User: An arginine projects from a helix of my target, the LexA repressor DNA-binding domain-containing protein from Hungatella. How does this antibody Fv meet it?

Target: MKERHKQIRDYIVQYTIAHGWPPSVREIGEGVGLESTSSVHLHLKQMADAGIIKMVPGQPRCITVPELVIEWKGDQENV

Starting Fv: VH: EVTLKESGPALVKPTQTLTLTCTFSGFSLSNSGMQLGWIRQPPGKALEWLANILWNDNKYYNPSLKNRLTISKDTSKNQVVLTMTNMDPVDTATYYCARVLNLTYDVWGQGTMVTVSS VL: DIQMTQSPSSLSASVGDRVTITCLASEDIVVLLAWYQQKPGKAPKLLIYAANLRHSGVPSRFSGSGSGTDYTLTISSLQPEDFATYYCQQFYTKERTFGGGTKVEIK

Backbone model:
């Protein structure tokens, strides 16, 4: 797994645990130091194709890490 | 305020079954995503995870103790019960219950010391 | 099952020292790691969750870092009240695993 993909995955996990919902594409870029939204989208596409994340194209905040789906849903009941 | 309190016998003879009750307040185990777990600590030794029970009644057990452990909940009484069969002196420990929030044990009971001896 | 190897098992340090404790997972746990503090005769208390998120009320001298298999807890300036045993714990799997603990003693 590319180091940049690890950074994005870890950020998505930490953000989602801290907030109860996943980050937007823009927030991912800011969190990992990527200035171009196009670069973030390319990385996210590559990660989704590799099964590292799941995302719904064109939907904000619909990026999840598959290993944590059950526990994530539990933490968001009152958010 | 969230509180948890463990109760059960302080002394158990070898081969007997231990039953521990965690009584909690300040949250509901019926709320989606809530979990409660049991952790033990032998005197002077590390923490050892035993079991978790989830709001949807899913249950997970330490694989090395799986055949000896049963966890259940009574949401109307705000209680979780742990049963451990065939107790042995090596099972002497302080037993804690703890709530899971944000996937981690954020609130712990004070613990109850259980001694297993003849 | 995921094994957590914590080091050192004990250390002695002076007030004001920077203390670093490490936790090594047998496989990638995706920053799904917590740190707990336990004082003698007391239940553990949560310090850090998700590798680097500080729990409410935890002093800023405590920080967590790491990714993949390698994680650290740092106390930037050790205080007398930090005398305790520290445990890491993975929550990547449902069968949660604790490290062996690190006892921090004040010289």
């Amino acid at each position: 797994m590319k180091e940049r993909h690890k950074q994005i995955r870890d950020y998505i996990v930490q953000y989602t645990i801290a907030h109860g919902w996943p980050p937007s594409v823009r927030e991912i870029g800011e969190g990992v130091g990527l200035e171009s939204t196009s670069s973030v989208h390319l990385h996210l596409k590559q990660m989704a194709d590799a099964g590292i994340i799941k995302m719904v194209p064109g939907q904000p905040r619909c990026i999840t890490v598959p290993e944590l789906v059950i526990e994530w849903k539990g933490d968001q009941e009152n958010v | 305020e969230v509180t948890l309190k463990e109760s059960g016998p302080a002394l158990v003879k070898p081969t007997q079954t231990l039953t521990l009750t965690c009584t909690f307040s300040g949250f509901s185990l019926s709320n989606s995503g809530m979990q409660l777990g049991w952790i033990r600590q032998p005197p002077g030794k590390a923490l050892e995870w035993l079991a978790n029970i989830l709001w949807n009644d899913n249950k997970y057990y330490n694989p090395s103790l799986k055949n000896r452990l049963t966890i259940s909940k009574d949401t109307s009484k705000n209680q979780v019960v742990l049963t451990m069969t065939n107790m042995d002196p090596v099972d002497t420990a302080t037993y804690y219950c703890a709530r899971v929030l944000n996937l981690t044990y954020d609130v712990w009971g004070q613990g109850t010391m259980v001694t297993v001896s003849s | 099952d995921i094994q957590m190897t914590q080091s050192p098992s004990s250390l002695s340090a002076s007030v004001g020292d920077r203390v670093t404790i490490t936790c090594l997972a047998s496989e990638d746990i995706v920053v799904l790691l917590a740190w707990y503090q336990q004082k003698p005769g007391k239940a553990p208390k949560l310090l850090i969750y998700a590798a680097n998120l500080r729990h409410s009320g935890v002093p800023s001298r405590f920080s967590g870092s790491g990714s993949g298999t390698d994680y650290t807890l740092t106390i930037s300036s050790l205080q007398p009240e930090d005398f305790a045993t520290y445990y890491c714990q993975q929550f990547y799997t449902k069968e949660r695993t604790f490290g062996g603990g690190t006892k921090v003693e004040i010289k």

Reply: With each chain numbered sequentially, that is target Arg9, which forms a salt bridge with light Asp28. Nearby light residues cover target Asp10, Val13, Gln14, Ile17 and Ala18, while both CDR3 loops reach target Glu71. All structures and outcomes here are computed, so each verdict reflects a prediction rather than an experiment.

User: Taking this as the parent, what does light Tyr92Phe do?

Reply: Predicted binding is essentially unchanged. Either ring rests against target Glu67 from CDR-L3, suggesting the hydroxyl adds little. The parent stays.

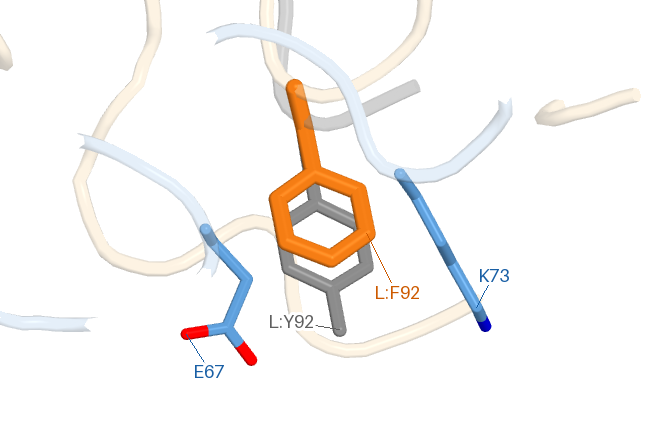
Light Tyr92Phe beside target Glu67 and Lys73, with the old side chain gray, the new one orange and target residues blue. Here and below, any dashes link polar atoms that lie close in one sampled model; the text follows the consensus of the predictions, so the two can differ.

User: And light Lys94Arg?

Reply: It is computed to be neutral and is not kept. This CDR-L3 lysine only grazes target Glu71, and arginine, with the same charge, merely brushes Val69 and Glu71.

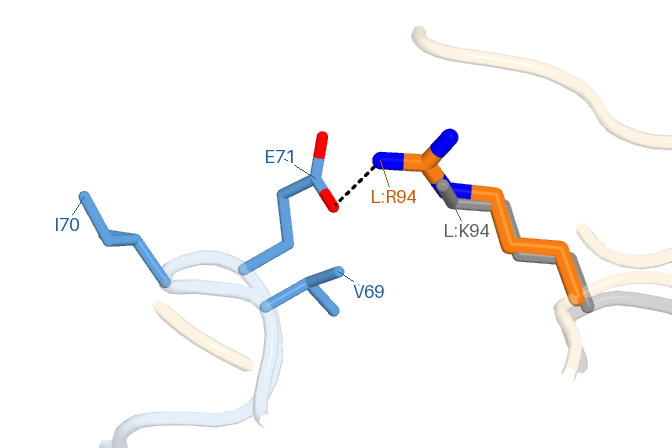
Light Lys94Arg with target Val69, Ile70 and Glu71.

User: What about heavy Asn102Phe, in CDR-H3?

Reply: This variant is a poorer predicted binder. Asparagine lightly touches target Ile17, whereas the variant cannot be placed reliably. The ring may be too bulky here.

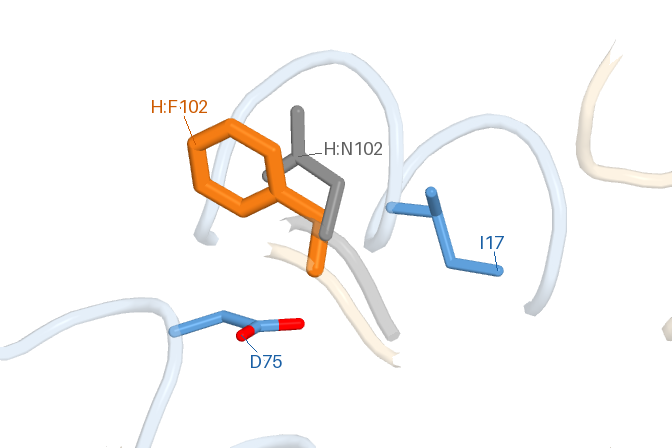
Heavy Asn102Phe laid onto the parent's pose, with target Ile17 and Asp75.

User: How does light Val31Lys fare?

Reply: It is predicted to weaken binding greatly. This CDR-L1 valine nestles against target Asp10, Val13 and Gln14. Lysine yields no dependable pose, perhaps because a long, charged side chain cannot reproduce that compact fit.

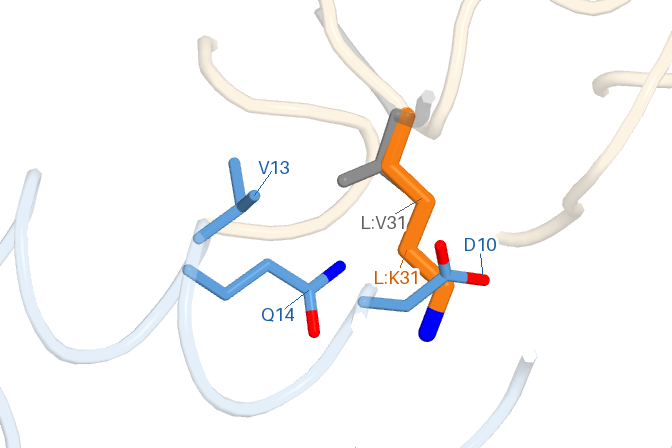
Light Val31Lys laid onto the parent's pose, with target Asp10, Val13 and Gln14.

User: And heavy Asn102Gly?

Reply: The prediction hardly moves, so the parent stands. Glycine gives up the faint contact with target Ile17, which appears dispensable.

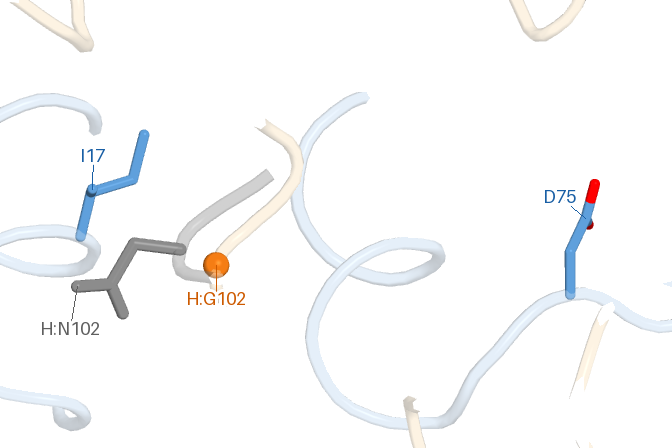
Heavy Asn102Gly with target Ile17 and Asp75.

User: What happens with light Asp28Gln?

Reply: The replacement is computed to be strongly unfavorable. Neutral glutamine cannot form the salt bridge from CDR-L1 to target Arg9, and the binding arrangement becomes uncertain. That charge pair probably anchors the loop.

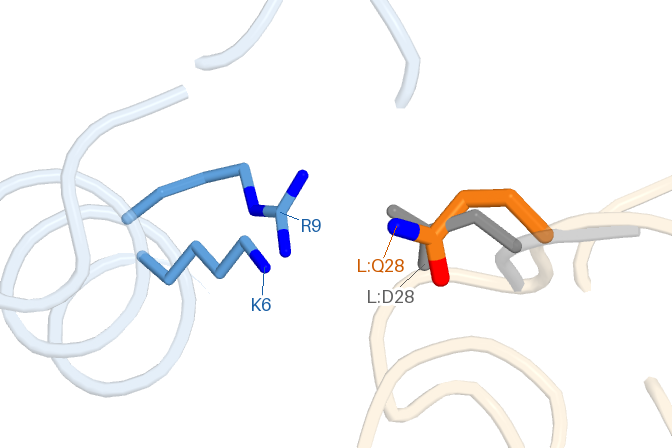
Light Asp28Gln with target Lys6 and Arg9.

User: What of heavy Asn102Ser?

Reply: Predicted binding stays level, and asparagine is retained. The pose shifts, with serine skimming target Trp72 as well as Ile17, and heavy Leu103 settling against that tryptophan. Small residues seem interchangeable at heavy 102.

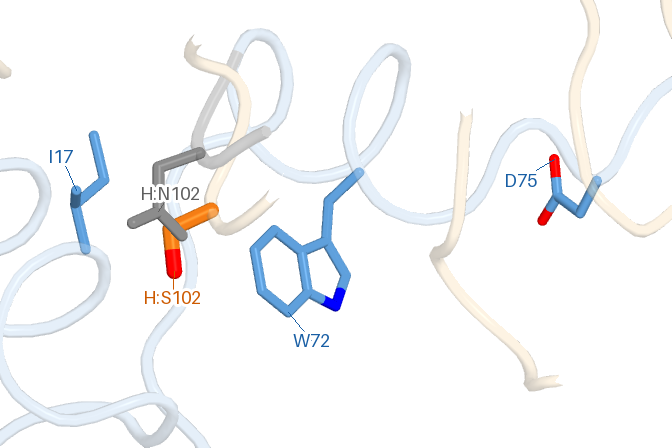
Heavy Asn102Ser with target Ile17, Trp72 and Asp75.

User: Suppose light Val30Trp and light Ala51Tyr come together?

Reply: They make a far poorer predicted binder. In the parent, valine lies against target Arg9 and the CDR-L2 alanine just reaches Gln14. The variant has no trustworthy placement. Crowding is plausible, but neither aromatic can be blamed individually.

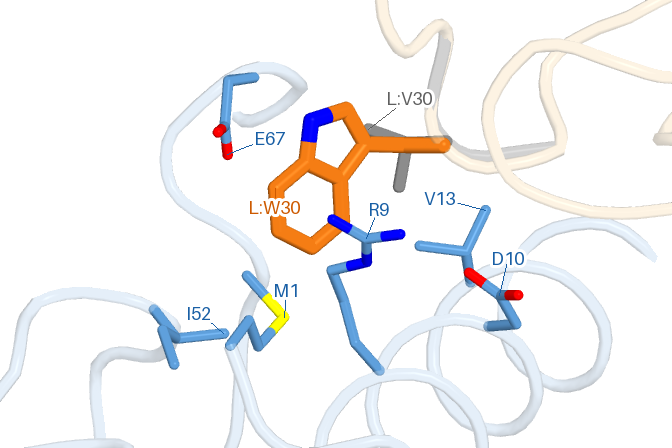
Light Val30Trp laid onto the parent's pose, with target residues including Arg9, Val13 and Glu67.

User: And light Val30Ile with light Leu32Arg?

Reply: This pair is predicted to weaken binding sharply. The original side chains sit against target Arg9 and Val13, respectively, and the new ones cannot be located with confidence. A charge beside nonpolar Val13 could be costly, though the isoleucine may also contribute.

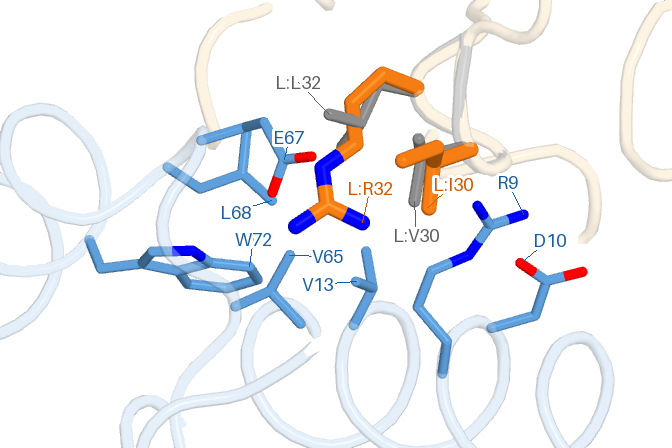
Light Val30Ile and Leu32Arg laid onto the parent's pose, with target residues including Arg9, Val13 and Leu68.

User: What about heavy Met34Arg plus heavy Leu103Lys?

Reply: Together they are predicted to strengthen binding, and this variant becomes the parent. Leucine lies against target Ile17 and Glu71; in a shifted pose, lysine contacts Leu68 and forms a salt bridge with Glu71. Its hydrocarbon stem and charged tip suit that mixed surface. Heavy 34 has no stable target contact before or after, but the pair shares the credit.

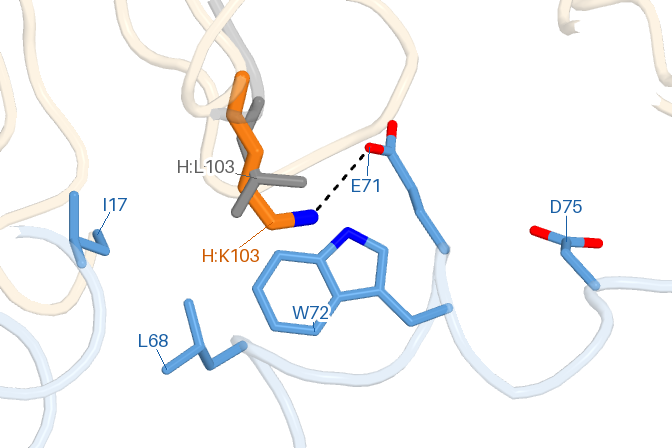
Heavy Leu103Lys with target residues including Ile17, Leu68 and Glu71.

User: From there, what do heavy Asp57Gly and light Leu53Lys do?

Reply: The combination is computed to be unfavorable. Heavy 57, in CDR-H2, makes no lasting contact either way. Light Lys53 keeps leucine's contact with target Ala18 and, like light Ala50, gains packing against target Gln14 as the pose shifts. These added contacts do not explain the decline.

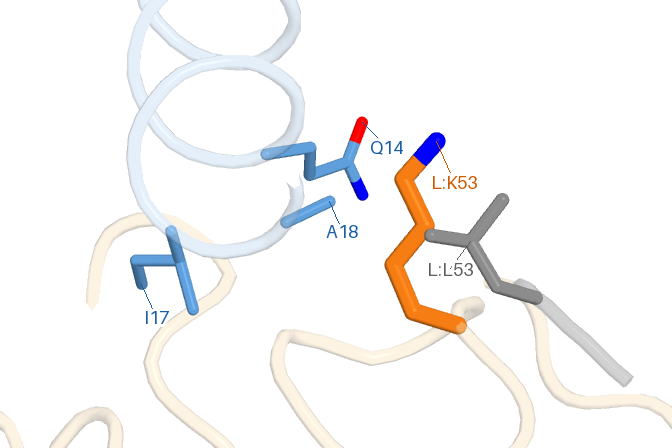
Light Leu53Lys with target Gln14, Ile17 and Ala18.

User: And heavy Lys103His with light Tyr92Phe?

Reply: The result is a poorer predicted binder. Histidine meets target Ile17, Ile70 and Trp72, giving up Leu68 and the Glu71 salt bridge, while light 92 stays against target Glu67. Since Tyr92Phe alone is neutral in the starting design, histidine is the likelier cause.

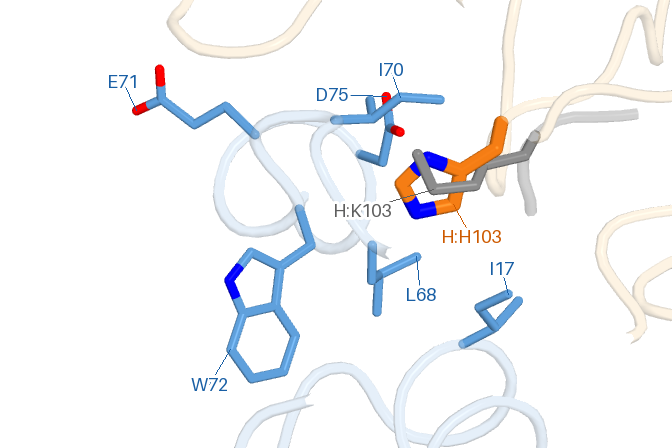
Heavy Lys103His with target residues including Ile17, Ile70, Glu71 and Trp72.

User: How about heavy Ser32Arg, in CDR-H1?

Reply: It is computed to be favorable and is carried forward. Neither residue holds a steady target contact, so direct contacts do not account for the gain. The accompanying shift in pose, or longer-range attraction to acidic target residues, might.

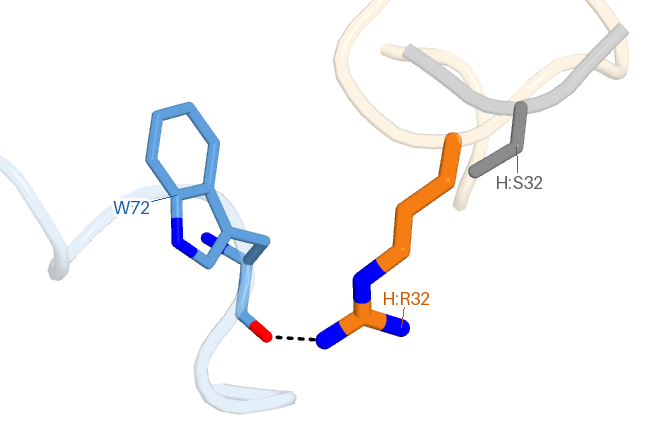
Heavy Ser32Arg with target Trp72.

User: What if heavy Lys103Leu restores the leucine?

Reply: That is predicted to weaken binding. In this parent, lysine leans on target Ile17 and Leu68, without its earlier salt bridge. Leucine shifts the pose and contacts Glu71 instead. This single replacement supports lysine in its own right, apparently for more than one fixed charge pair.

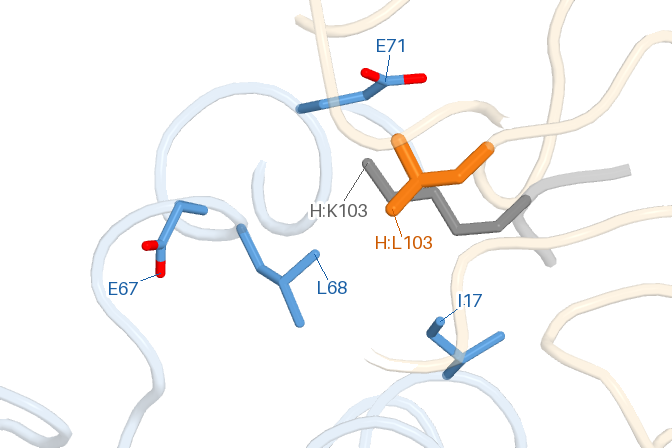
Heavy Lys103Leu with target Ile17, Glu67, Leu68 and Glu71.

User: And light Asp28Arg?

Reply: A much poorer predicted binder results. Target Arg9 loses its salt-bridge partner, and no reliable pose emerges. Like charges may repel, but neutral glutamine also fares badly, so losing the aspartate is the likely common cause.

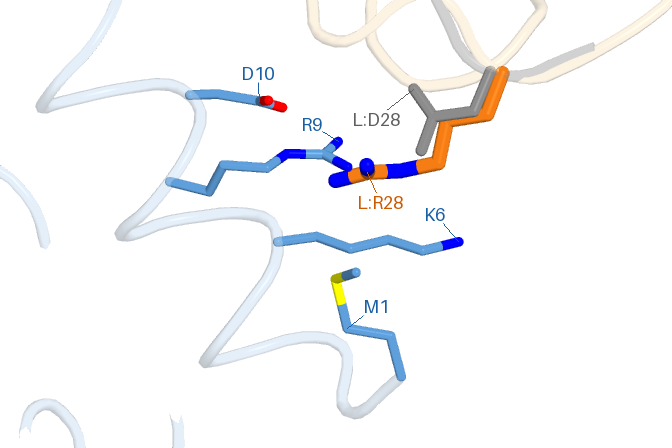
Light Asp28Arg laid onto the parent's pose, with target Met1, Lys6, Arg9 and Asp10.

User: What do light Tyr92Lys and light Arg96Pro do together?

Reply: They give a better predicted binder, and both are kept. Lysine lies against target Glu67 as tyrosine does, offering a complementary charge, though no salt bridge is modelled. Light Arg96, paired with target Glu71 at the start, has no stable contact in this parent, and neither does proline. Light Leu32 gains contact with target Glu67, while heavy Lys103 leaves target Leu68. Either replacement could be responsible.

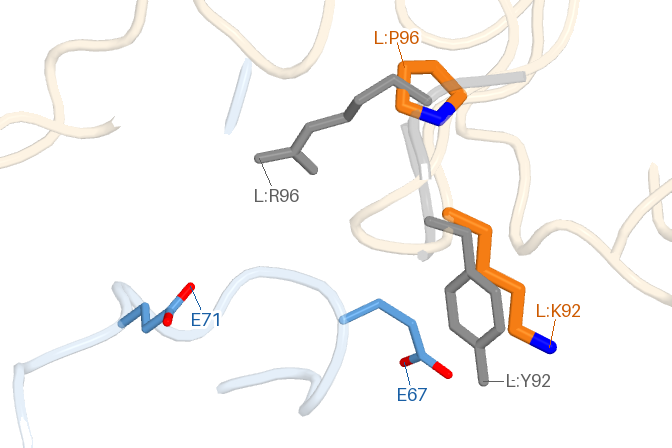
Light Tyr92Lys and Arg96Pro with target Glu67 and Glu71.

User: Which variant is best overall?

Reply: This last one, a far better predicted binder than the start. It carries heavy Ser32Arg, Met34Arg and Leu103Lys, with light Tyr92Lys and Arg96Pro.

Final Fv: VH: EVTLKESGPALVKPTQTLTLTCTFSGFSLSNRGRQLGWIRQPPGKALEWLANILWNDNKYYNPSLKNRLTISKDTSKNQVVLTMTNMDPVDTATYYCARVLNKTYDVWGQGTMVTVSS VL: DIQMTQSPSSLSASVGDRVTITCLASEDIVVLLAWYQQKPGKAPKLLIYAANLRHSGVPSRFSGSGSGTDYTLTISSLQPEDFATYYCQQFKTKEPTFGGGTKVEIK

Its confidently modelled interface includes hydrogen bonds from heavy Asn58 and Tyr60 to target Glu71, and from light Ser67 to target Asp10. Of the replaced residues, only light Lys92 makes a clear contact, so the others may act indirectly.

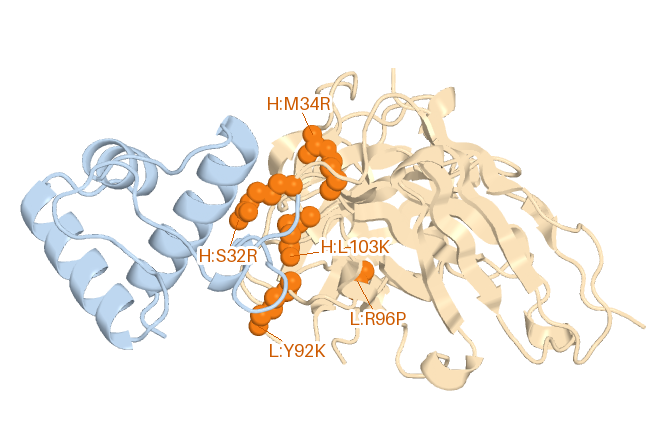
The final complex, with the target pale blue, the binder pale orange and side chains that differ from the start as orange spheres.

User: So what does this target want from a binder?

Reply: The predictions favor aspartate at light 28, facing target Arg9, and modest nonpolar side chains at light 30 to 32 along the same helix. Light Tyr49, Ala50 and Leu53 cover target Ile17, with the alanine's backbone hydrogen-bonded to target Gln14, while polar heavy Asn58 and Tyr60 meet target Glu71.

They also favor positive residues at heavy 32 and 103 and, as parts of paired replacements, heavy Arg34 and light Lys92 with Pro96. Heavy 102 is best kept small. They disfavor losing light Asp28, placing lysine at light 31, and the combinations that bring aromatic bulk or positive charge to light 30, 32, 51 or 53.